Client: The target is a thioredoxin fold domain-containing protein from Alphaproteobacteria.

Target sequence: MNFMRKSGWAFLAVVMLTYTLPNVAASEFAKREDGIHAQTWFKNLSFLELRDDLAEATKAGKGLVVIFEQKGCGSCKKLHEINFANKKLVKFISKNFDVLQINMYGSKEVTDMDGSAIKERKYAERVLVQFTPTTLFYGKTGKEIFRIPGYLSPKFYRRAFEYVLDRGPQRKILFPRWSRDRARAEKAKGGS

Starting minibinder: MISDDDYDIIFYELMIFLEILKKGSKDEEDKKFLKVLQDLFFELWIKLEEMIDKEDDEDDDDE

Folding the sequences together gives this model.
């Protein structure tokens, strides 16, 4: 009798109900056939011929970015459901960059900048991607100039793209220092 | 106590040190390990910057 209070059972029932309810507010975003997240503003028609993709981006006045993802990646889910739900962020990124996806464990063919054709999984290994999501930025020569290993909040994710547009990697300024200097400048202006 | 400038210097020098070690390594497995370590410390550094930035916003009273 003392082990099963009426209020204790009501509390457990409420908790059990909340766990059994589908989380409709966290609606499932579109997925590709290989189980990673999809975005309509990504370059989804790319054959992953990276030299051609870079040339196309450059001709349009844009940079080239690859996001490495995998099925069941919680941080990838946050990137799509939080960051890419921010319309201002998406508009900023898509205006300035062509964005591709590579499945870290995928089997689609990737043609690297040197013309070699390998599977997505082998390409991710070649460029030493260890986490998902990883956002990899290319310079005009086709070499990596910067990467974001893991998830960043919308504010810092945008700052990382701004850092690349400001030629931060080429200026040999490390992103966390660049970001702090920007935050300090913004605070000083707002505090005056 | 470590100030904002002190930990920034520590991370900056650590990132440069890891880059030197990675470039000087002759073993591909050591290069992979050093890259993973570099990415881990980069992520840690950014997370600290996010925490500091969030704390400053709360102190400014978002009215």
């Amino acid at each position: 009798m003392n082990f099963m209070r009426k209020s204790g059972w009501a509390f457990l029932a409420v908790v059990m109900l909340t766990y059994t309810l589908p989380n409709v507010a966290a609606s499932e975003f579109a997925k590709r056939e290989d189980g990673i997240h999809a975005q309509t503003w990504f370059k989804n028609l790319s054959f992953l011929e990276l030299r051609d993709d870079l040339a196309e981006a450059t001709k349009a006045g844009k940079g080239l970015v690859v996001i490495f993802e995998q099925k069941g990646c919680g941080s990838c889910k946050k990137l799509h459901e939080i960051n890419f739900a921010n319309k201002k962020l998406v508009k900023f990124i898509s205006k300035n960059f062509d964005v591709l996806q590579i499945n870290m464990y995928g089997s689609k063919e990737v043609t690297d900048m040197d013309g070699s054709a390998i599977k997505e999984r082998k390409y991710a290994e070649r460029v030493l991607v260890q986490f998902t999501p990883t956002t990899l930025f290319y310079g005009k020569t086709g070499k990596e100039i910067f990467r974001i290993p893991g998830y960043l909040s919308p504010k810092f994710y945008r700052r990382a793209f701004e850092y690349v547009l400001d030629r931060g990697p080429q200026r040999k300024i490390l992103f966390p220092r660049w970001s702090r200097d920007r935050a300090r400048a913004e605070k000083a202006k707002g505090g005056s | 106590m470590i100030s904002d400038d002190d930990y920034d210097i520590i991370f900056y020098e650590l990132m440069i040190f890891l880059e030197i070690l990675k470039k000087g390594s002759k073993d591909e497995e050591d290069k992979k390990f050093l890259k993973v370590l570099q990415d881990l410390f980069f992520e840690l550094w950014i997370k600290l910057e996010e925490m500091i930035d969030k704390e400053d916003d709360e102190d400014d009273d978002d009215e």

Consultant: All structures and binding effects here are computed rather than measured, so they may be mistaken.

Client: Round one swaps E to S at position 49 and D to E at position 53, in the binder's second helix. Both touch the target's F156, while E49 forms a salt bridge with its R180, and D53 with its K155 and R159. Does this weaken the interaction?

Consultant: No, the predicted interaction is essentially unaffected, so the starting design remains our template. E53 keeps the same partners. S49 retains only F156, suggesting that this bridge to R180 is dispensable.

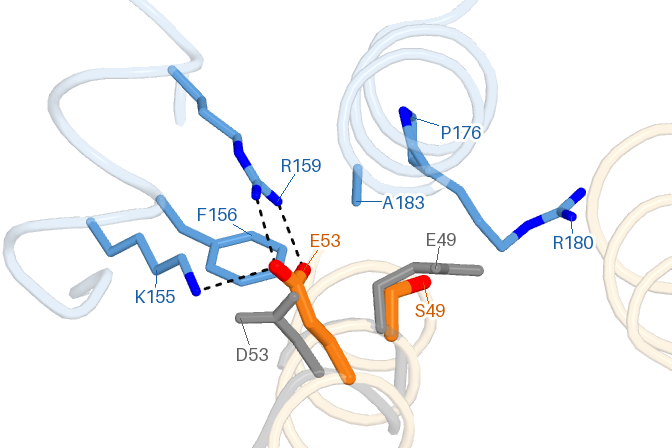
E49S and D53E near the target's K155, F156, R159 and R180, with old side chains gray, new ones orange and target residues blue. Dashes in these pictures mark polar contacts in a single prediction; the text follows the consensus of the predictions, so the two can differ.

Client: Next come I to D at position 9 and E to Y at position 50. I9 grazes the target's R177, and E50 hydrogen-bonds to its S153. True or false: these swaps cost binding.

Consultant: True, predicted binding is lost, and we keep the template. No reliable binding pose emerges. Tyrosine may fit poorly where glutamate meets S153, but either swap could be responsible.

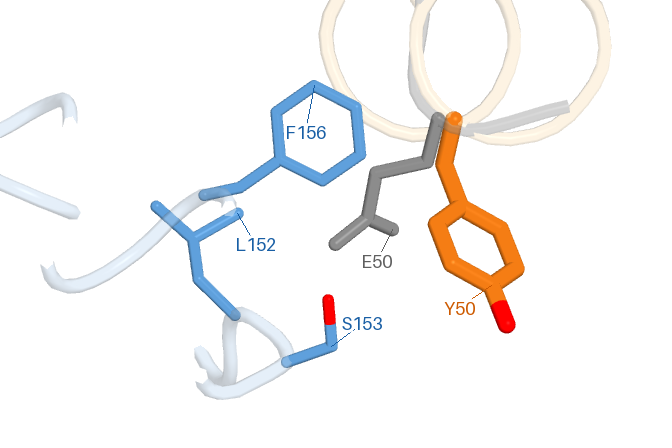
E50Y beside the target's L152, S153 and F156.

Client: Y12, in the first helix, lies against the target's L174 and R177. How does Y to F at position 12 change binding?

Consultant: It erodes predicted binding, leaving the binder's placement uncertain. Only a hydroxyl is removed, so that group probably matters, although the template's contacts don't show why.

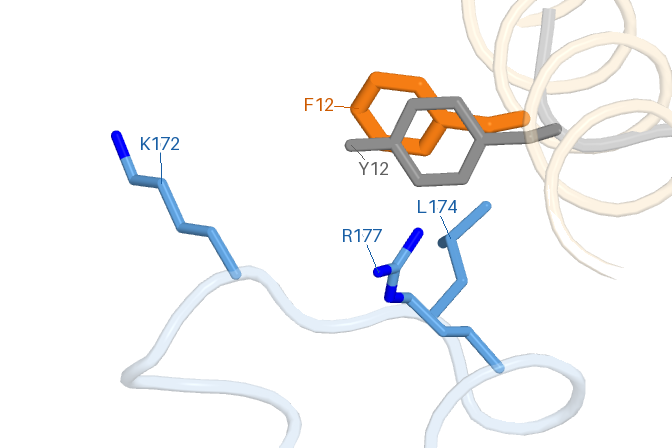
Y12F with the target's K172, L174 and R177.

Client: Take D to Y at position 4 and W to D at position 45. D4 has a backbone hydrogen bond with the target's R180, and W45 rests on its L174 and P176. Does the pair weaken the interaction?

Consultant: Yes, the modelled interaction weakens, with no dependable pose, and neither swap stays. A small, charged aspartate seems a poor cover for that nonpolar patch, though Y4 may contribute.

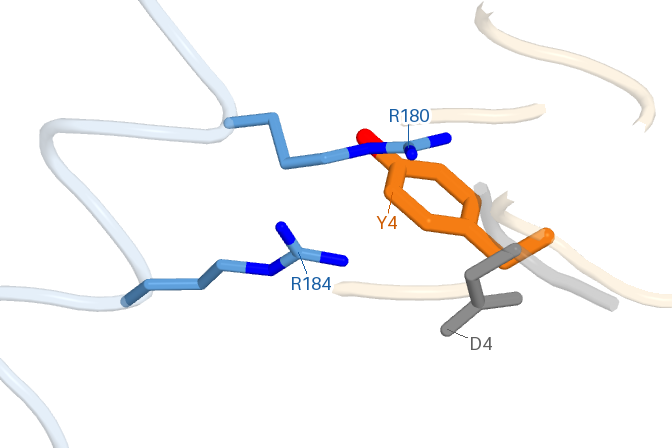
D4Y, laid onto the template's pose, near the target's R180 and R184.

Client: Now Y to D is not involved at all: we pair D to Y at position 4 with Y to W at position 12, changing residues that meet the target's R180, L174 and R177. True or false: this costs binding.

Consultant: True, binding is expected to drop, and the template stands. The docking is unresolved. Tryptophan, like phenylalanine, lacks tyrosine's hydroxyl, but both variants carrying Y4 also fare worse, so the cause is ambiguous.

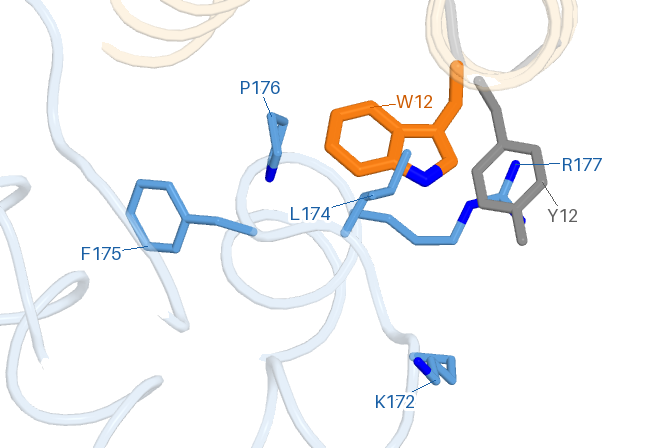
Y12W, overlaid on the template's pose, by the target's K172, L174 and R177.

Client: K35 touches the target's L128 and sits by its like-charged R147, while K47 hydrogen-bonds to the backbone of its Y151. What do K to L at position 35 and K to I at position 47 do?

Consultant: They erode computed binding and are dropped. No convincing arrangement appears. Isoleucine's side chain cannot donate a hydrogen bond, which may outweigh any relief from repulsion at position 35.

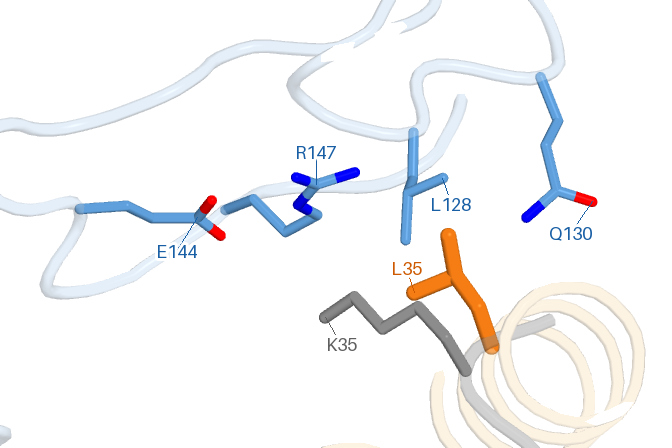
K35L near the target's L128, Q130 and R147.

Client: Consider F to I at position 42 with K to L at position 47. F42 nestles among the target's F146, P149, F175 and P176, and K47 reaches its Y151. Does this weaken the interaction?

Consultant: Yes, it is predicted to weaken, so the template is unchanged. The model cannot place this binder with confidence. Isoleucine may underfill the ring's nonpolar site, and the lysine's hydrogen bond is again unavailable; their effects can't be separated.

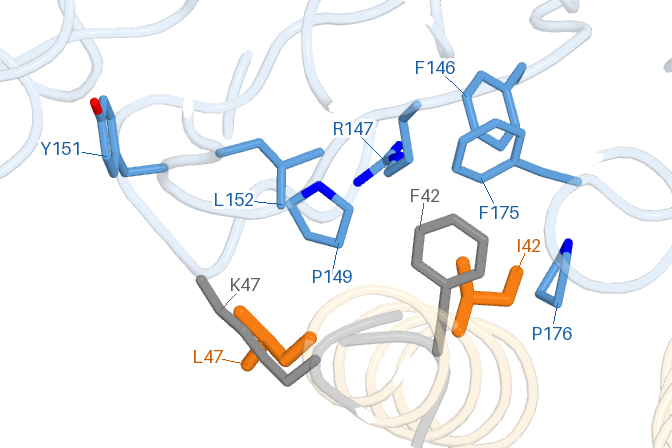
F42I and K47L among the target's F146, P149, Y151, F175 and P176.

Client: Next are L to E at position 40 and D to S at position 60, where the old residues only brush the target's F131 and K187, respectively. True or false: they cost binding.

Consultant: False; predicted binding is retained, though with no gain we keep the template. Neither new residue holds a lasting contact, and the binder's D39 leaves F131. Both positions seem peripheral.

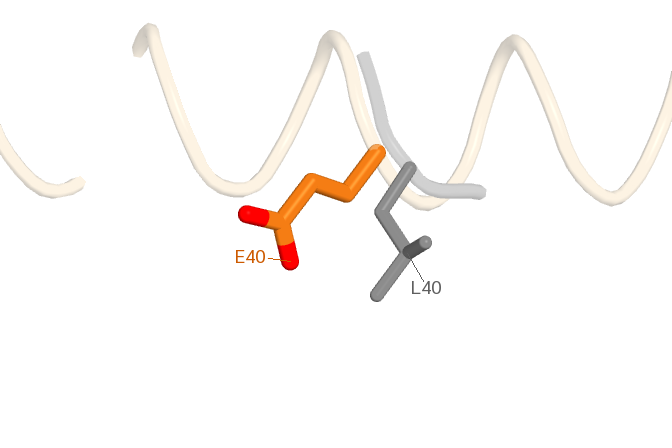
L40E, with no target residue close enough to draw.

Client: What about D to N at position 8 with K to E at position 35? D8 forms salt bridges with the target's R177 and R180, and K35 lies by its L128 and R147.

Consultant: Computed binding stays about as is, and so does the template. E35 gains a salt bridge to R147, while the neutral N8 merely skims R180. A gain and a loss may be cancelling.

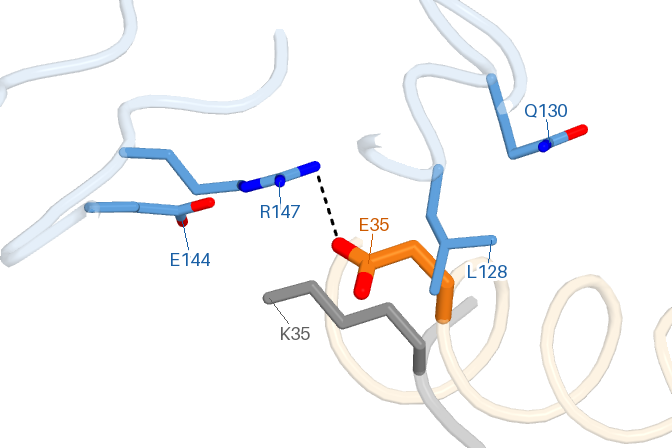
K35E beside the target's L128 and R147.

Client: Do I to F at position 9 and E to R at position 49 weaken the interaction? I9 is just within reach of the target's R177, and E49 meets its F156 and R180.

Consultant: Yes, the prediction is weaker, with no trustworthy pose, and both are discarded. Arginine at 49 would face another positive charge in R180, though the bulkier F9 could also interfere.

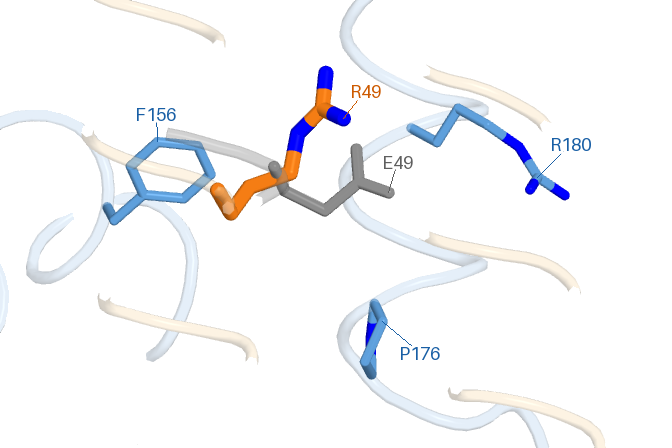
E49R near the target's F156, P176 and R180.

Client: Now we have E to L at position 49 and D to E at position 53. The old acids flank the target's F156 and pair with its R180, K155 and R159. True or false: this costs binding.

Consultant: False; it gains predicted binding and becomes the template. L49 packs against F156, P176 and R180, while E53 preserves its salt bridges. Round one differs only in having serine at 49, which points to leucine's nonpolar bulk as the benefit.

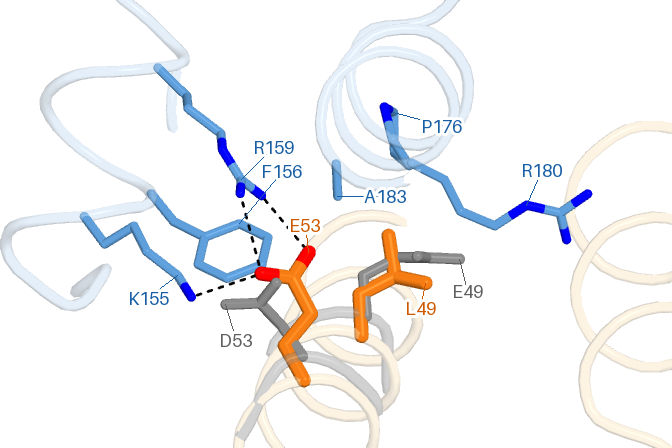
E49L and D53E with the target's K155, F156, R159, P176 and R180.

Client: On that template, how do E to K at position 50 and E to P at position 53 change binding? E50 bonds to the target's S153, and E53 to its K155 and R159.

Consultant: They sharply erode modelled binding, leaving no credible pose, so neither is kept. Two acids vanish beside a positive patch, and proline probably disrupts the helix too.

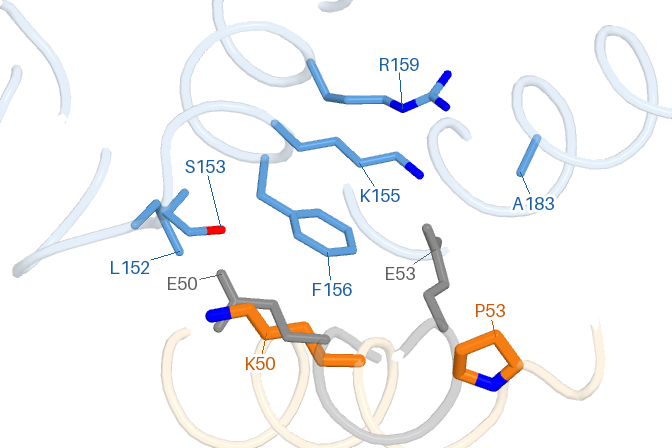
E50K and E53P near the target's S153, K155, F156 and R159.

Client: Take I to D at position 20 and W to Y at position 45. I20 has no stable target contact, while W45 covers the target's L174 and P176. Does the interaction weaken?

Consultant: No, it is predicted to be essentially unaffected, and the template stays. D20 remains out of contact. Y45 gives up L174 but keeps P176 and hydrogen-bonds to R180, with some reshuffling of nearby packing. Another aromatic ring seems acceptable here.

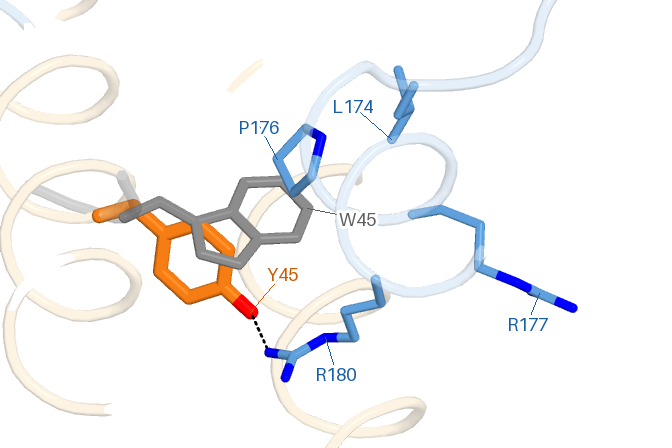
W45Y with the target's L174, P176, R177 and R180.

Client: Next, D to A at position 8 and V to I at position 36. D8 pairs with the target's R177 and R180, and V36 touches its Q130. True or false: binding suffers.

Consultant: True, much of the expected binding is lost, and we pass on both. The pose becomes uncertain. Alanine offers those arginines no polar partner, whereas the asparagine tolerated earlier is at least polar. Still, neither swap at position 8 comes alone.

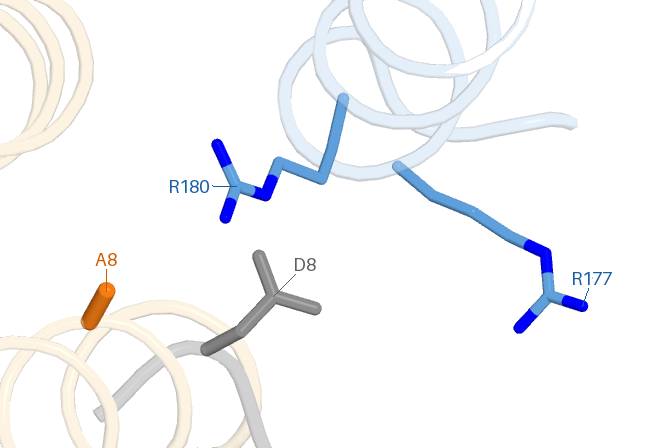
D8A facing the target's R177 and R180.

Client: L49 sits against the target's F156, P176 and R180. What does L to A at position 49 do?

Consultant: It erodes predicted binding, so leucine stays. A49 hardly reaches F156, and the binder's I46 loses its hold on F156 and P176. This single swap supports the idea that leucine fills space a short side chain leaves open.

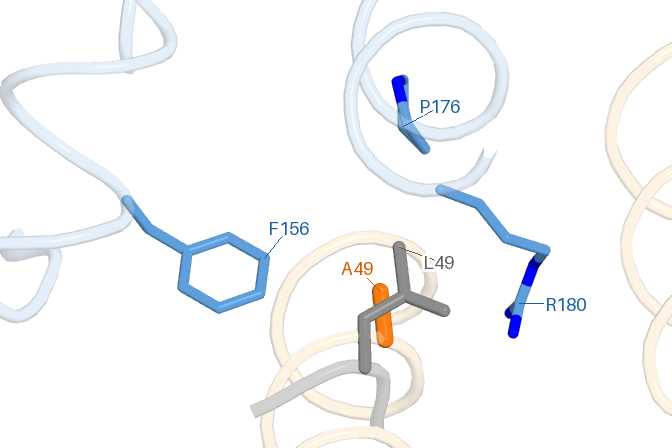
L49A by the target's F156, P176 and R180.

Client: Do L to H at position 49 and E to A at position 53 weaken the interaction? Both old residues touch the target's F156, and E53 also bridges to its K155 and R159.

Consultant: Yes, greatly, by the prediction, and the template holds. No well-defined complex results. The more polar histidine may pack poorly, and alanine cannot form salt bridges, so both may contribute.

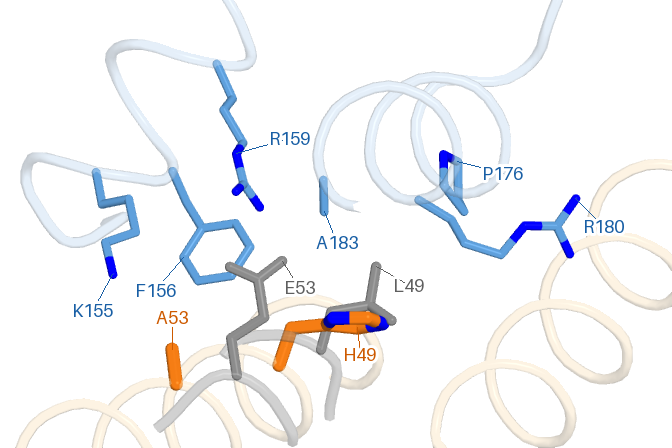
L49H and E53A among the target's K155, F156, R159 and P176.

Client: E43, in the second helix, makes only glancing contact with the target's P149. True or false: E to M at position 43 costs binding.

Consultant: False; computed binding improves, and this is the new template. M43 lies across the target's P149, G150 and L152, and the binder's V36 picks up F131. A flexible, nonpolar side chain likely suits this uncharged loop better than an acid.

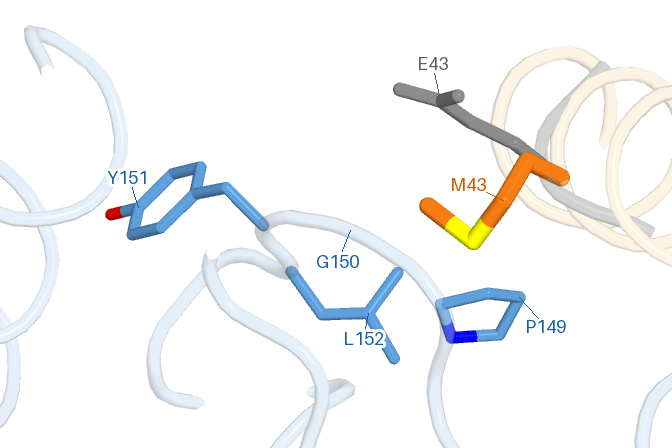
E43M against the target's P149, G150 and L152.

Client: How do K to Q at position 35 and V to K at position 36 change binding? K35 adjoins the target's L128 and R147, and V36 its Q130 and F131.

Consultant: They boost predicted binding, and both join the template. Q35 keeps L128 without placing a positive charge by R147, and K36 keeps valine's partners. The binder's Y12 and K32 gain hydrogen bonds with the target's K172 and Q130, while its E50 loses one to the S153 backbone. Reduced repulsion may help, but neither swap can take sole credit.

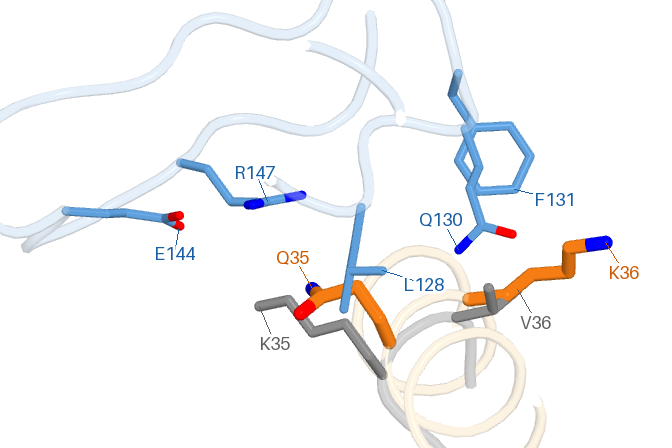
K35Q and V36K near the target's L128, Q130, F131 and R147.

Client: Which design comes out best overall?

Consultant: That latest template, which carries Q35, K36, M43, L49 and E53. It is predicted to bind far better than the start, with a confidently modelled interface.

Its sequence is: MISDDDYDIIFYELMIFLEILKKGSKDEEDKKFLQKLQDLFFMLWIKLLEMIEKEDDEDDDDE

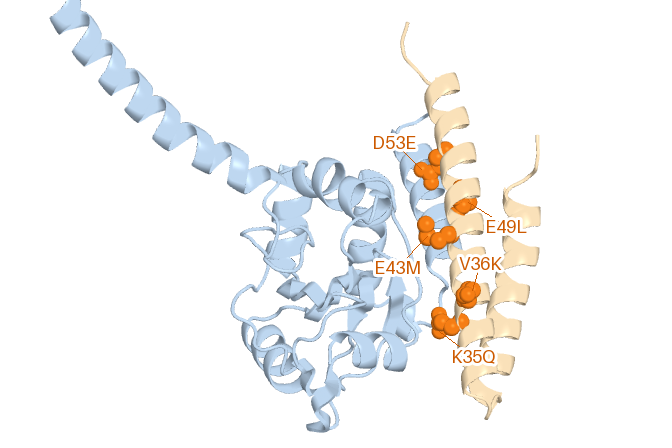
The whole final complex, with the target pale blue, the binder pale orange and side chains that differ from the start as orange spheres.

Client: What does this target want from a binder?

Consultant: The predictions favor a nonpolar centre bordered by acids. The binder's F42, M43, I46 and L49, with an aromatic at 45, cover the target's P149, L152, F156, F175 and P176. Methionine at 43 and leucine at 49 have the clearest support, along with tyrosine at 12, beside the target's K172 and L174.

Around them, the binder's D4, D5 and D8 meet the target's R177, R180 and R184, while its E53, D56 and D57 meet K155, R159 and K187. The predictions also favor keeping the binder's E50 and K47, and pairing a neutral Q35 with K36.

They argue against phenylalanine at 12 and alanine at 49. Less certainly, since those swaps come in pairs, they discourage a positive charge at 49 or 50, a smaller residue at 42, aspartate at 45, alanine at 8, and alanine or proline at 53.